User: The target is a DUF2000 domain-containing protein from Lactobacillales, with this sequence: MRRNVIVLEKHLHPGEVGNVSAILMGQMVKKEAALFSDDTILDLNGVQHAGIKNSTIILKAGAGQILNLADSVKANPDLISVVFSATGQSLNNQFSDYQAKIKSSSTEVTRPVGIMLSGEDSIIRSITKKFSVLQ

The starting design is a 90-residue minibinder: SPEEEELLEDVKDIKQMANIILNKIRRGKKYTKKELEELLKFVREKVSDFLRRKREFERKFGRKVSGEILYIEEEVREMLEELKRYVDSA

The two are predicted to dock like this:
Amino acid sequence: MRRNVIVLEKHLHPGEVGNVSAILMGQMVKKEAALFSDDTILDLNGVQHAGIKNSTIILKAGAGQILNLADSVKANPDLISVVFSATGQSLNNQFSDYQAKIKSSSTEVTRPVGIMLSGEDSIIRSITKKFSVLQ
Amino acid sequence: SPEEEELLEDVKDIKQMANIILNKIRRGKKYTKKELEELLKFVREKVSDFLRRKREFERKFGRKVSGEILYIEEEVREMLEELKRYVDSA
Repeated sequence: MRRNVIVLEKHLHPGEVGNVSAILMGQMVKKEAALFSDDTILDLNGVQHAGIKNSTIILKAGAGQILNLADSVKANPDLISVVFSATGQSLNNQFSDYQAKIKSSSTEVTRPVGIMLSGEDSIIRSITKKFSVLQ
Repeated sequence: SPEEEELLEDVKDIKQMANIILNKIRRGKKYTKKELEELLKFVREKVSDFLRRKREFERKFGRKVSGEILYIEEEVREMLEELKRYVDSA
């Protein structure tokens, strides 16, 4: 069974929670398209609904915990991970500058504010068991 | 109290973040002066936010935070001074 987890910096504003989560999921789907159904799902009125196959759990952590987590999972072959950062937030709509800044920065300089993990349920649970649900 | 437990977690996390940075420097990671200034600013911002929330707690509950929180806060202050020295020498 597959498990998806988003870990967010616990003091993000509500709009940031939504924005960072959307960006992380979008990038994760490019890496793992099977998270969503290929089938179009229509209700009785023809409105399309999201074809998400597995739940996504949103957890909270401190900035130091997110930084440590990002570094610890970056080369783990048993899962897929994606980070989004304060650098990305500040360079919104400035993709060339964003790309250049990220490529020239170590992870801590980018200031991660969220990380998404996807993989086998027991592996993801083991890595994320110490983090609390975002309320 | 849950509020005091959160303050403890926050100051521990600031310490963890500062320690990650300082250990990388001690192990030979080379940062430019500008990068060190950015890292120092980041840690200072987290400390400033923690101190604001600590003051709000003390006002709301009419008492000081635990000695454990204050001890870790002092450790973070010392780590900030060390980081500042790296900035100044870069």

Where does it sit?

Reply: Its first two helices and their connecting loop cover target residues Glu9 to His11, Gly62 to Asn68, and parts of Lys101 to Pro112. All structures and changes in binding here are computed, not measured.

User: The start is our incumbent. Binder Lys54, in helix 2, has no lasting target contact. Is predicted binding gained or reduced with K54R?

Reply: Neither; it's about unchanged, and the incumbent stays. Arginine also makes no lasting contact, which probably explains the tie.

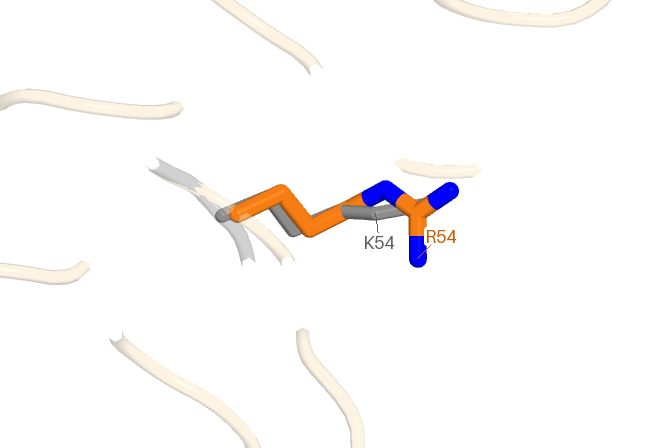
K54R, with the old side chain gray and the new orange; target residues, blue in close-ups, are too distant to appear. In every panel, a dashed line is a polar contact in that particular model; the text counts only contacts that most of the models share.

User: Binder Ile20, in helix 1, rests against target Leu67 and Asn68. Should I prioritize I20L when choosing which binders to make?

Reply: No particular reason; predicted binding is similar, so Ile20 stays. Leucine touches only target Leu67, suggesting that this nonpolar contact is enough.

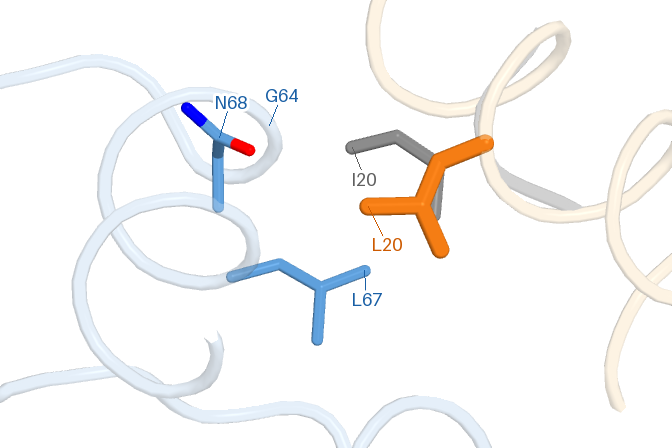
I20L beside target Gly64, Leu67 and Asn68.

User: Binder Phe42, in helix 2, lies against target Arg111. Is F42W an upgrade?

Reply: Yes, a predicted upgrade, and this variant becomes the incumbent. Tryptophan touches target Leu67 and Glu108 as well as Arg111, though binder Glu45 loses its salt bridge to that arginine. A larger aromatic with some polarity may suit this partly charged surface.

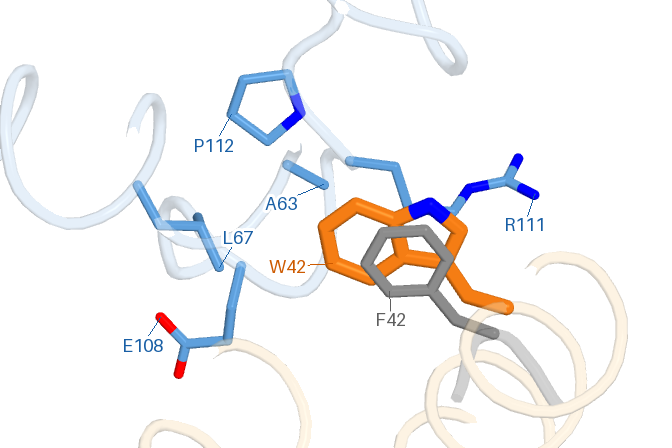
F42W among target Ala63, Leu67, Glu108, Arg111 and Pro112.

User: In binder helix 1, Asp10 forms a salt bridge with target Lys10 and a hydrogen bond with His11. Binder Asp13 touches target Gly62 and Gly64 and hydrogen-bonds to the backbone from Ala63 to Gln65. Judge the D10K plus D13M variant: does predicted binding drop?

Reply: Yes, it drops sharply, and both aspartates stay. The binder cannot be placed reliably, so its new contacts are unknown. Lysine may repel target Lys10, and methionine cannot reproduce the backbone bonds, but their effects aren't separated.

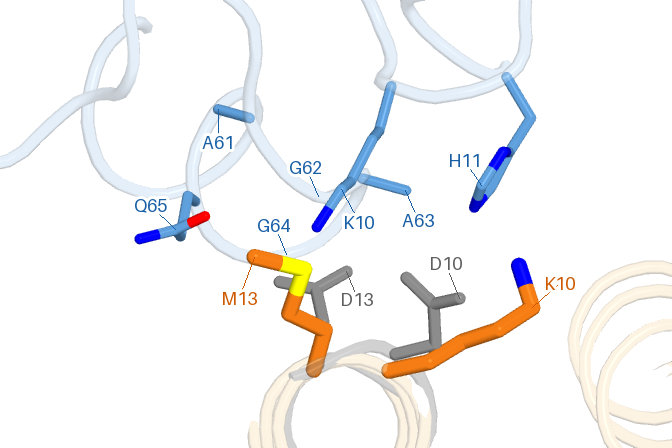
D10K and D13M with target Lys10, His11 and Ala61 to Gln65.

User: Binder Asp13 grips that backbone, and nearby Gln16 touches target Gly64. Tag the D13S plus Q16M variant: better, worse or tie.

Reply: A predicted tie, so neither replacement is kept. Serine still touches target Gly62 and bonds to the Ala63 and Gly64 backbone, while methionine covers Gly64 and Gln65. Binder Glu6 gains a salt bridge to target Lys10. Both replacements could be neutral, or they could offset each other.

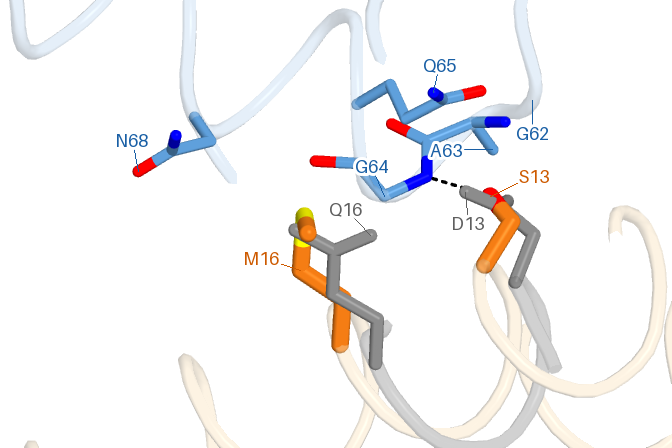
D13S and Q16M with target Gly62 to Gln65 and Asn68.

User: In the incumbent, binder Ile20 touches target Gly64 and Leu67. Is binding gained or reduced with I20V?

Reply: Neither, by prediction, and Ile20 stays. Valine retains target Leu67, again apparently enough. Binder Asp13 trades its backbone bonds for a salt bridge to target Lys10, while binder Lys29 and Glu45 pair with target Glu108 and Arg111, respectively.

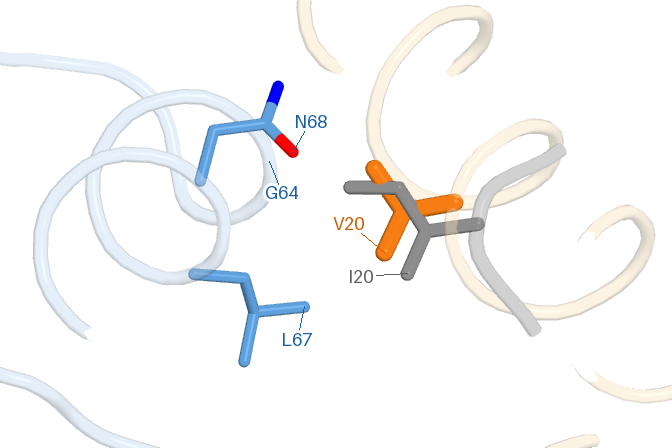
I20V beside target Gly64, Leu67 and Asn68.

User: Binder Met17, in helix 1, sits against target Gly64. Should I prioritize M17S?

Reply: No, deprioritize it; predicted binding falls steeply, so Met17 stays. Serine hydrogen-bonds to the target's Gly64 backbone, and binder Trp42 loses contact with target Glu108. Glycine leaves room for a neighbour to pack closely, and a small polar side chain probably fills that space poorly.

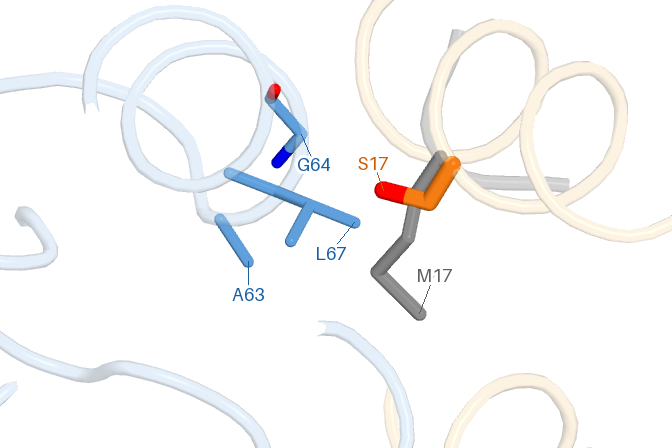
M17S near target Ala63, Gly64 and Leu67.

User: In binder helix 2, Glu45 grazes target Arg111, while Arg53 touches and hydrogen-bonds to target His11. Is E45D plus R53F an upgrade?

Reply: Yes, a computed upgrade, and both enter the incumbent. Aspartate has no stable target contact, while phenylalanine lies against target His11. Binder Glu6 gains a salt bridge to target Lys10, and binder Trp42 reaches target Pro112. Packing between the phenylalanine and histidine rings may help, though neither replacement is tested alone.

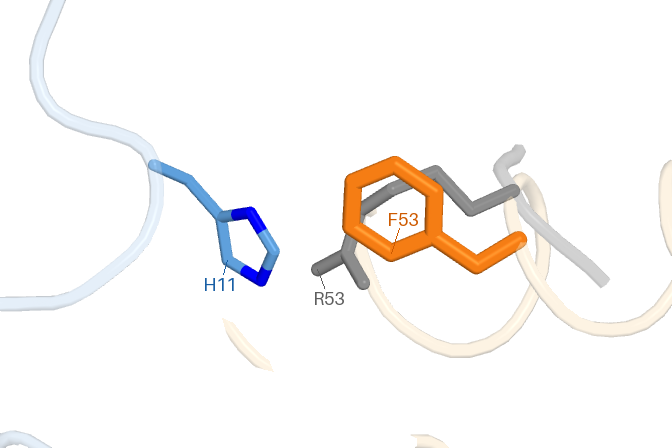
R53F beside target His11.

User: Binder Gln16 touches target Gly64. Judge the Q16L variant: does predicted binding drop?

Reply: No, it climbs, making this the incumbent. Leucine covers target Gly64 and Gln65. Its branched nonpolar shape probably fits the start of that target helix well. Methionine reaches the same residues, but its effect is entangled with D13S.

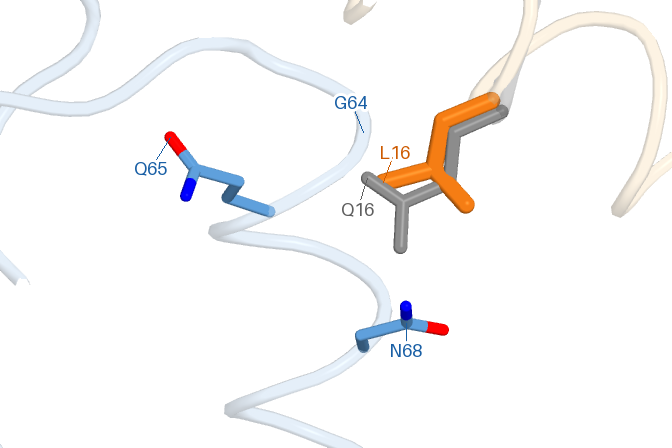
Q16L with target Gly64, Gln65 and Asn68.

User: Binder Asp10 pairs with target Lys10 and bonds to His11. Is the D10R variant better, worse or a tie?

Reply: Worse in the predictions, so Asp10 stays. Arginine keeps the bond to target His11 but loses the salt bridge, and positive charge near target Lys10 is the likely cost. Binder Met17 and Ile20 gain contacts, while binder Glu38 loses its bridge to target Lys101.

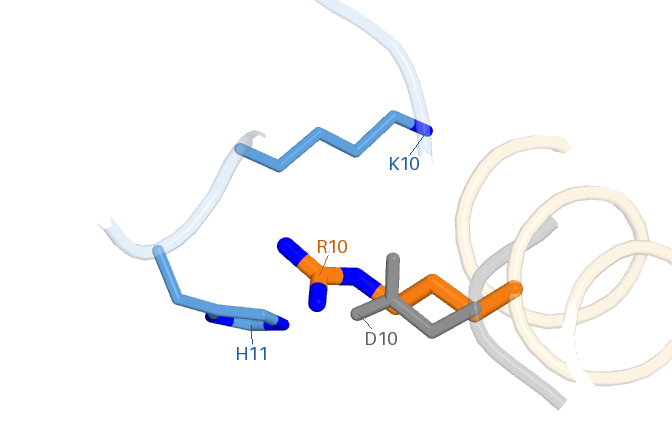
D10R beside target Lys10 and His11.

User: Binder Leu39, in helix 2, nestles against target Glu108 and Val109. Is predicted binding gained or reduced with L39K?

Reply: Greatly reduced, and Leu39 stays. Lysine keeps both contacts, even adding a salt bridge to target Glu108 and a hydrogen bond to Ser106. However, binder Lys24 and Tyr31 stop packing against that glutamate. Partly burying a charge probably costs more than the new bonds repay.

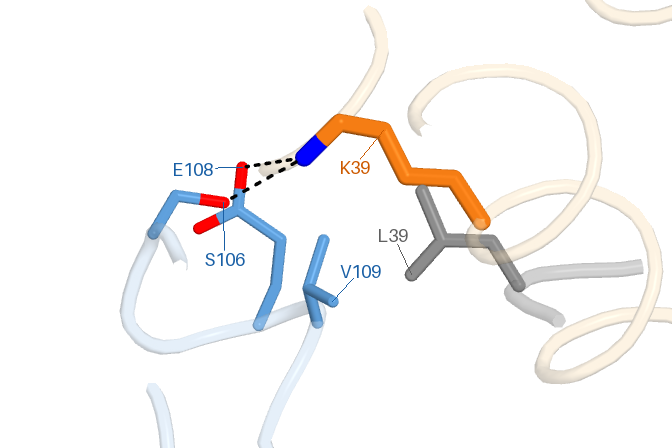
L39K with target Ser106, Glu108 and Val109.

User: Binder Asp10 engages target Lys10 and His11. Tyr31, in the binder's loop, touches target Glu108 and Val109 and hydrogen-bonds to the former. Is D10Y plus Y31N an upgrade?

Reply: No, a predicted downgrade; the incumbent stands. The new tyrosine only rests on target His11, and asparagine scarcely reaches Val109. Binder Ile21 and Lys29 pick up contacts around target Glu108, apparently too little to offset the lost interactions. Either replacement could be responsible.

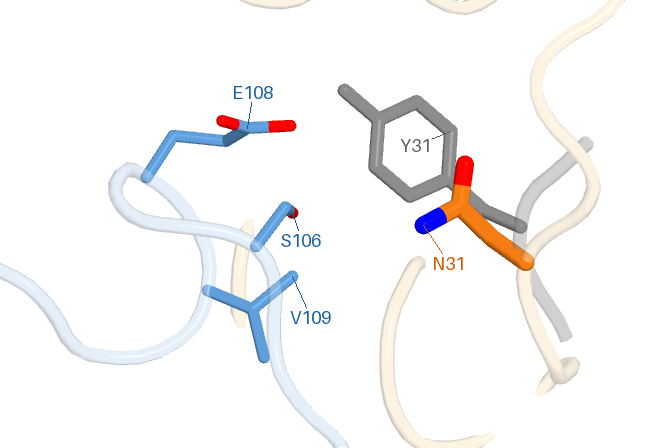
Y31N with target Ser106, Glu108 and Val109.

User: Binder Lys46, in helix 2, forms a salt bridge with target Glu9, and binder Phe53 touches target His11. Judge the K46Q plus F53R variant: does predicted binding drop?

Reply: Yes, it drops, so neither is kept. Glutamine merely brushes target Ala63, and arginine skims His11. Binder Glu6 and Asp10 also lose bonds to target Lys10 and His11, respectively. Together, the replacements seem to loosen the hold on this stretch.

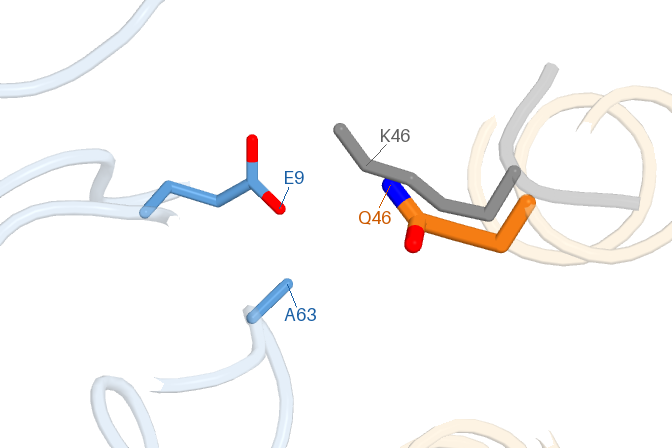
K46Q near target Glu9 and Ala63.

User: Binder Lys29, in the loop, lightly brushes target Ser106 and Glu108. Tag the K29N variant: better, worse or tie.

Reply: A computed tie, and Lys29 stays. Asparagine makes no persistent contact, suggesting that this peripheral position contributes little.

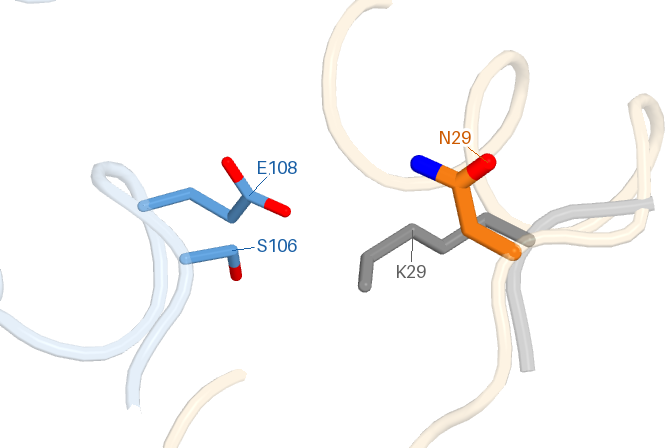
K29N near target Ser106 and Glu108.

User: Binder Glu6, in helix 1, pairs with target Lys10, and binder Leu39 touches target Glu108 and Val109. Is predicted binding gained or reduced with E6D plus L39R?

Reply: Reduced by a wide margin; the incumbent stays. Aspartate preserves the salt bridge. Arginine bonds to target Ser106 and pairs with Glu108 but leaves Val109. Binder Tyr31 loses its hydrogen bond, and binder Lys41 sits near the like-charged target Arg111. The resemblance to L39K points toward charge at position 39, although E6D may contribute.

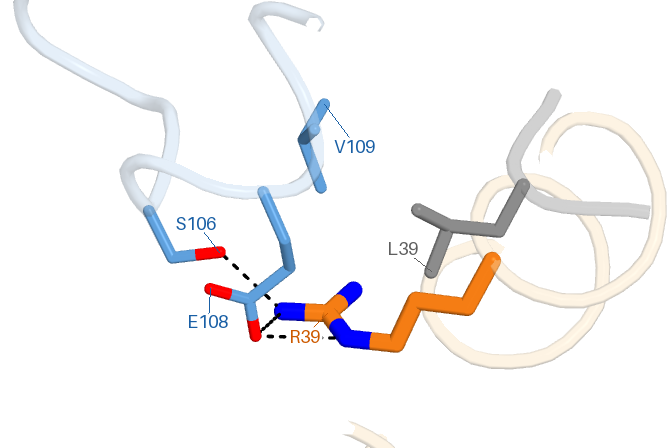
L39R with target Ser106, Glu108 and Val109.

User: Binder Glu6 has that bridge to target Lys10, and binder Met17 now rests on target Ala63. Should I prioritize E6S plus M17L?

Reply: Yes, prioritize it; predicted binding rises, and this becomes the incumbent. Serine hydrogen-bonds to target Lys10 through both side chain and backbone, and leucine settles on target Gly64. Binder Ile20 adds contacts with target Gly64 and Asn68, while binder Lys24 loses its bridge to target Glu108. Helix 1 may sit more snugly, but neither replacement can take sole credit.

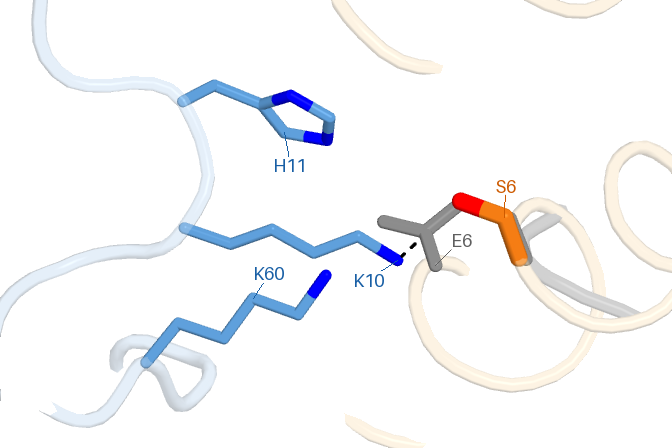
E6S near target Lys10, His11 and Lys60.

User: Binder Lys46 still pairs with target Glu9, and binder Phe53 meets target His11. Is K46E plus F53R an upgrade?

Reply: No, a modelled downgrade, so neither is adopted. Glutamate brings a like charge near target Glu9, and arginine has no lasting contact. Binder Ser6 and Glu9 lose their bonds to target Lys10, although binder Lys24 and Asp49 gain polar contacts. Repulsion and lost ring packing are both plausible causes.

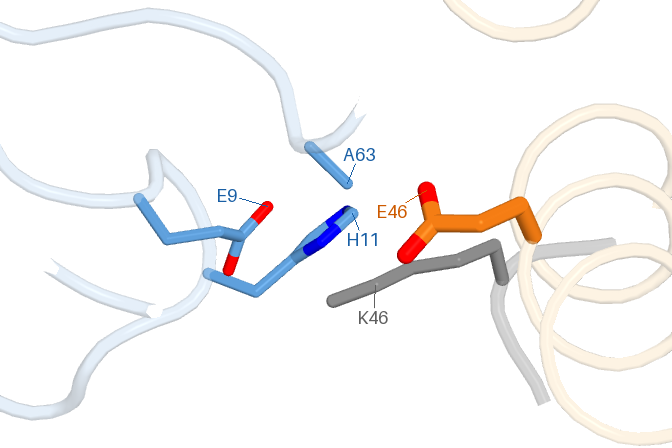
K46E near target Glu9, His11 and Ala63.

User: Binder Asp10 holds target Lys10 and His11, while binder Tyr31 holds target Glu108 and Val109. Judge the D10M plus Y31H variant: does predicted binding drop?

Reply: Yes, it drops heavily, and the incumbent stays. Methionine hardly reaches target His11, while histidine keeps the bond to target Glu108 without tyrosine's packing. Binder Ser6 loses its bonds to target Lys10, and binder Asp13 its bond to target Ala63. New salt bridges from binder Asp13 and Lys24 apparently cannot compensate, and each replacement's share is unclear.

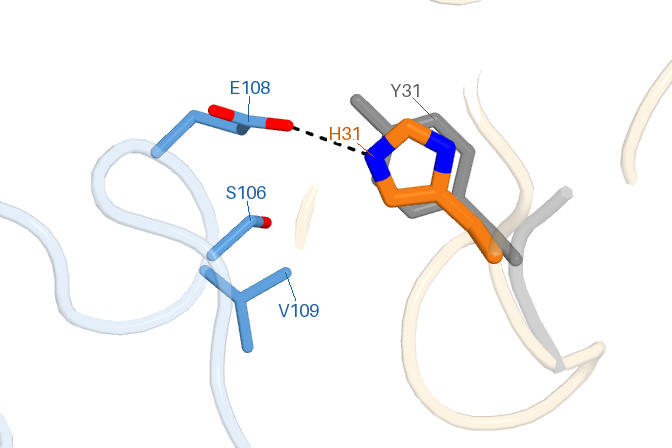
Y31H with target Ser106, Glu108 and Val109.

User: Binder Trp42 now touches target Ala63, Leu67, Glu108, Arg111 and Pro112. Is the W42Y variant better, worse or a tie?

Reply: A predicted tie, so Trp42 stays. Tyrosine touches only target Ala63 and Arg111, so the contacts don't explain the result. Perhaps either aromatic with a polar group suffices.

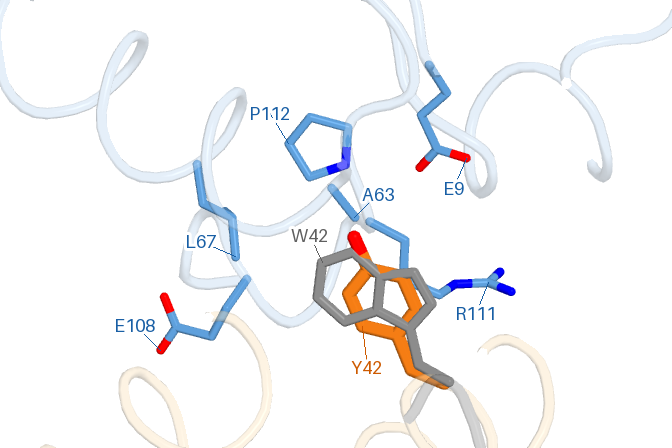
W42Y among target Ala63, Leu67, Glu108, Arg111 and Pro112.

User: Which design is best overall?

Reply: The incumbent carrying E6S, Q16L, M17L, F42W, E45D and R53F has a confidently modelled interface and is predicted to bind far better than the start. Its sequence is: SPEEESLLEDVKDIKLLANIILNKIRRGKKYTKKELEELLKWVRDKVSDFLRFKREFERKFGRKVSGEILYIEEEVREMLEELKRYVDSA

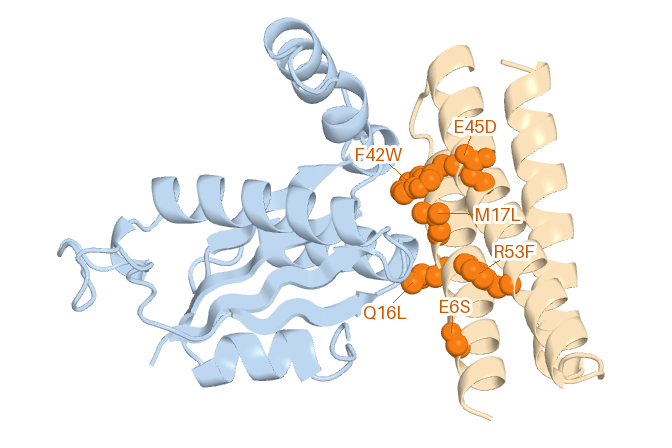
The final complex, with the target pale blue, the binder pale orange and side chains that differ from the start as orange spheres.

User: What does this target want from a binder?

Reply: The predictions favor nonpolar packing bordered by matched charges. Against target Gly64 to Asn68, they favor leucine at binder position 16, leucine or methionine at 17, and isoleucine, leucine or valine at 20. Binder position 13 appears to suit a short side chain that bonds to the target backbone. Around target Glu108 to Pro112, they favor binder Tyr31, Leu39 and tryptophan or tyrosine at 42.

Along target Glu9 to His11, they favor binder Lys46 opposite the glutamate, Asp10 and Ser6 beside the lysine, and Phe53 against the histidine. Support for binder positions 6, 13, 31, 46 and 53 is less certain, coming only from paired replacements.

They disfavor serine at binder position 17, positive charge at 10 or 39, and probably negative charge at 46. An added hydrogen bond or salt bridge is no assurance of better predicted binding when it displaces a well-placed nonpolar side chain.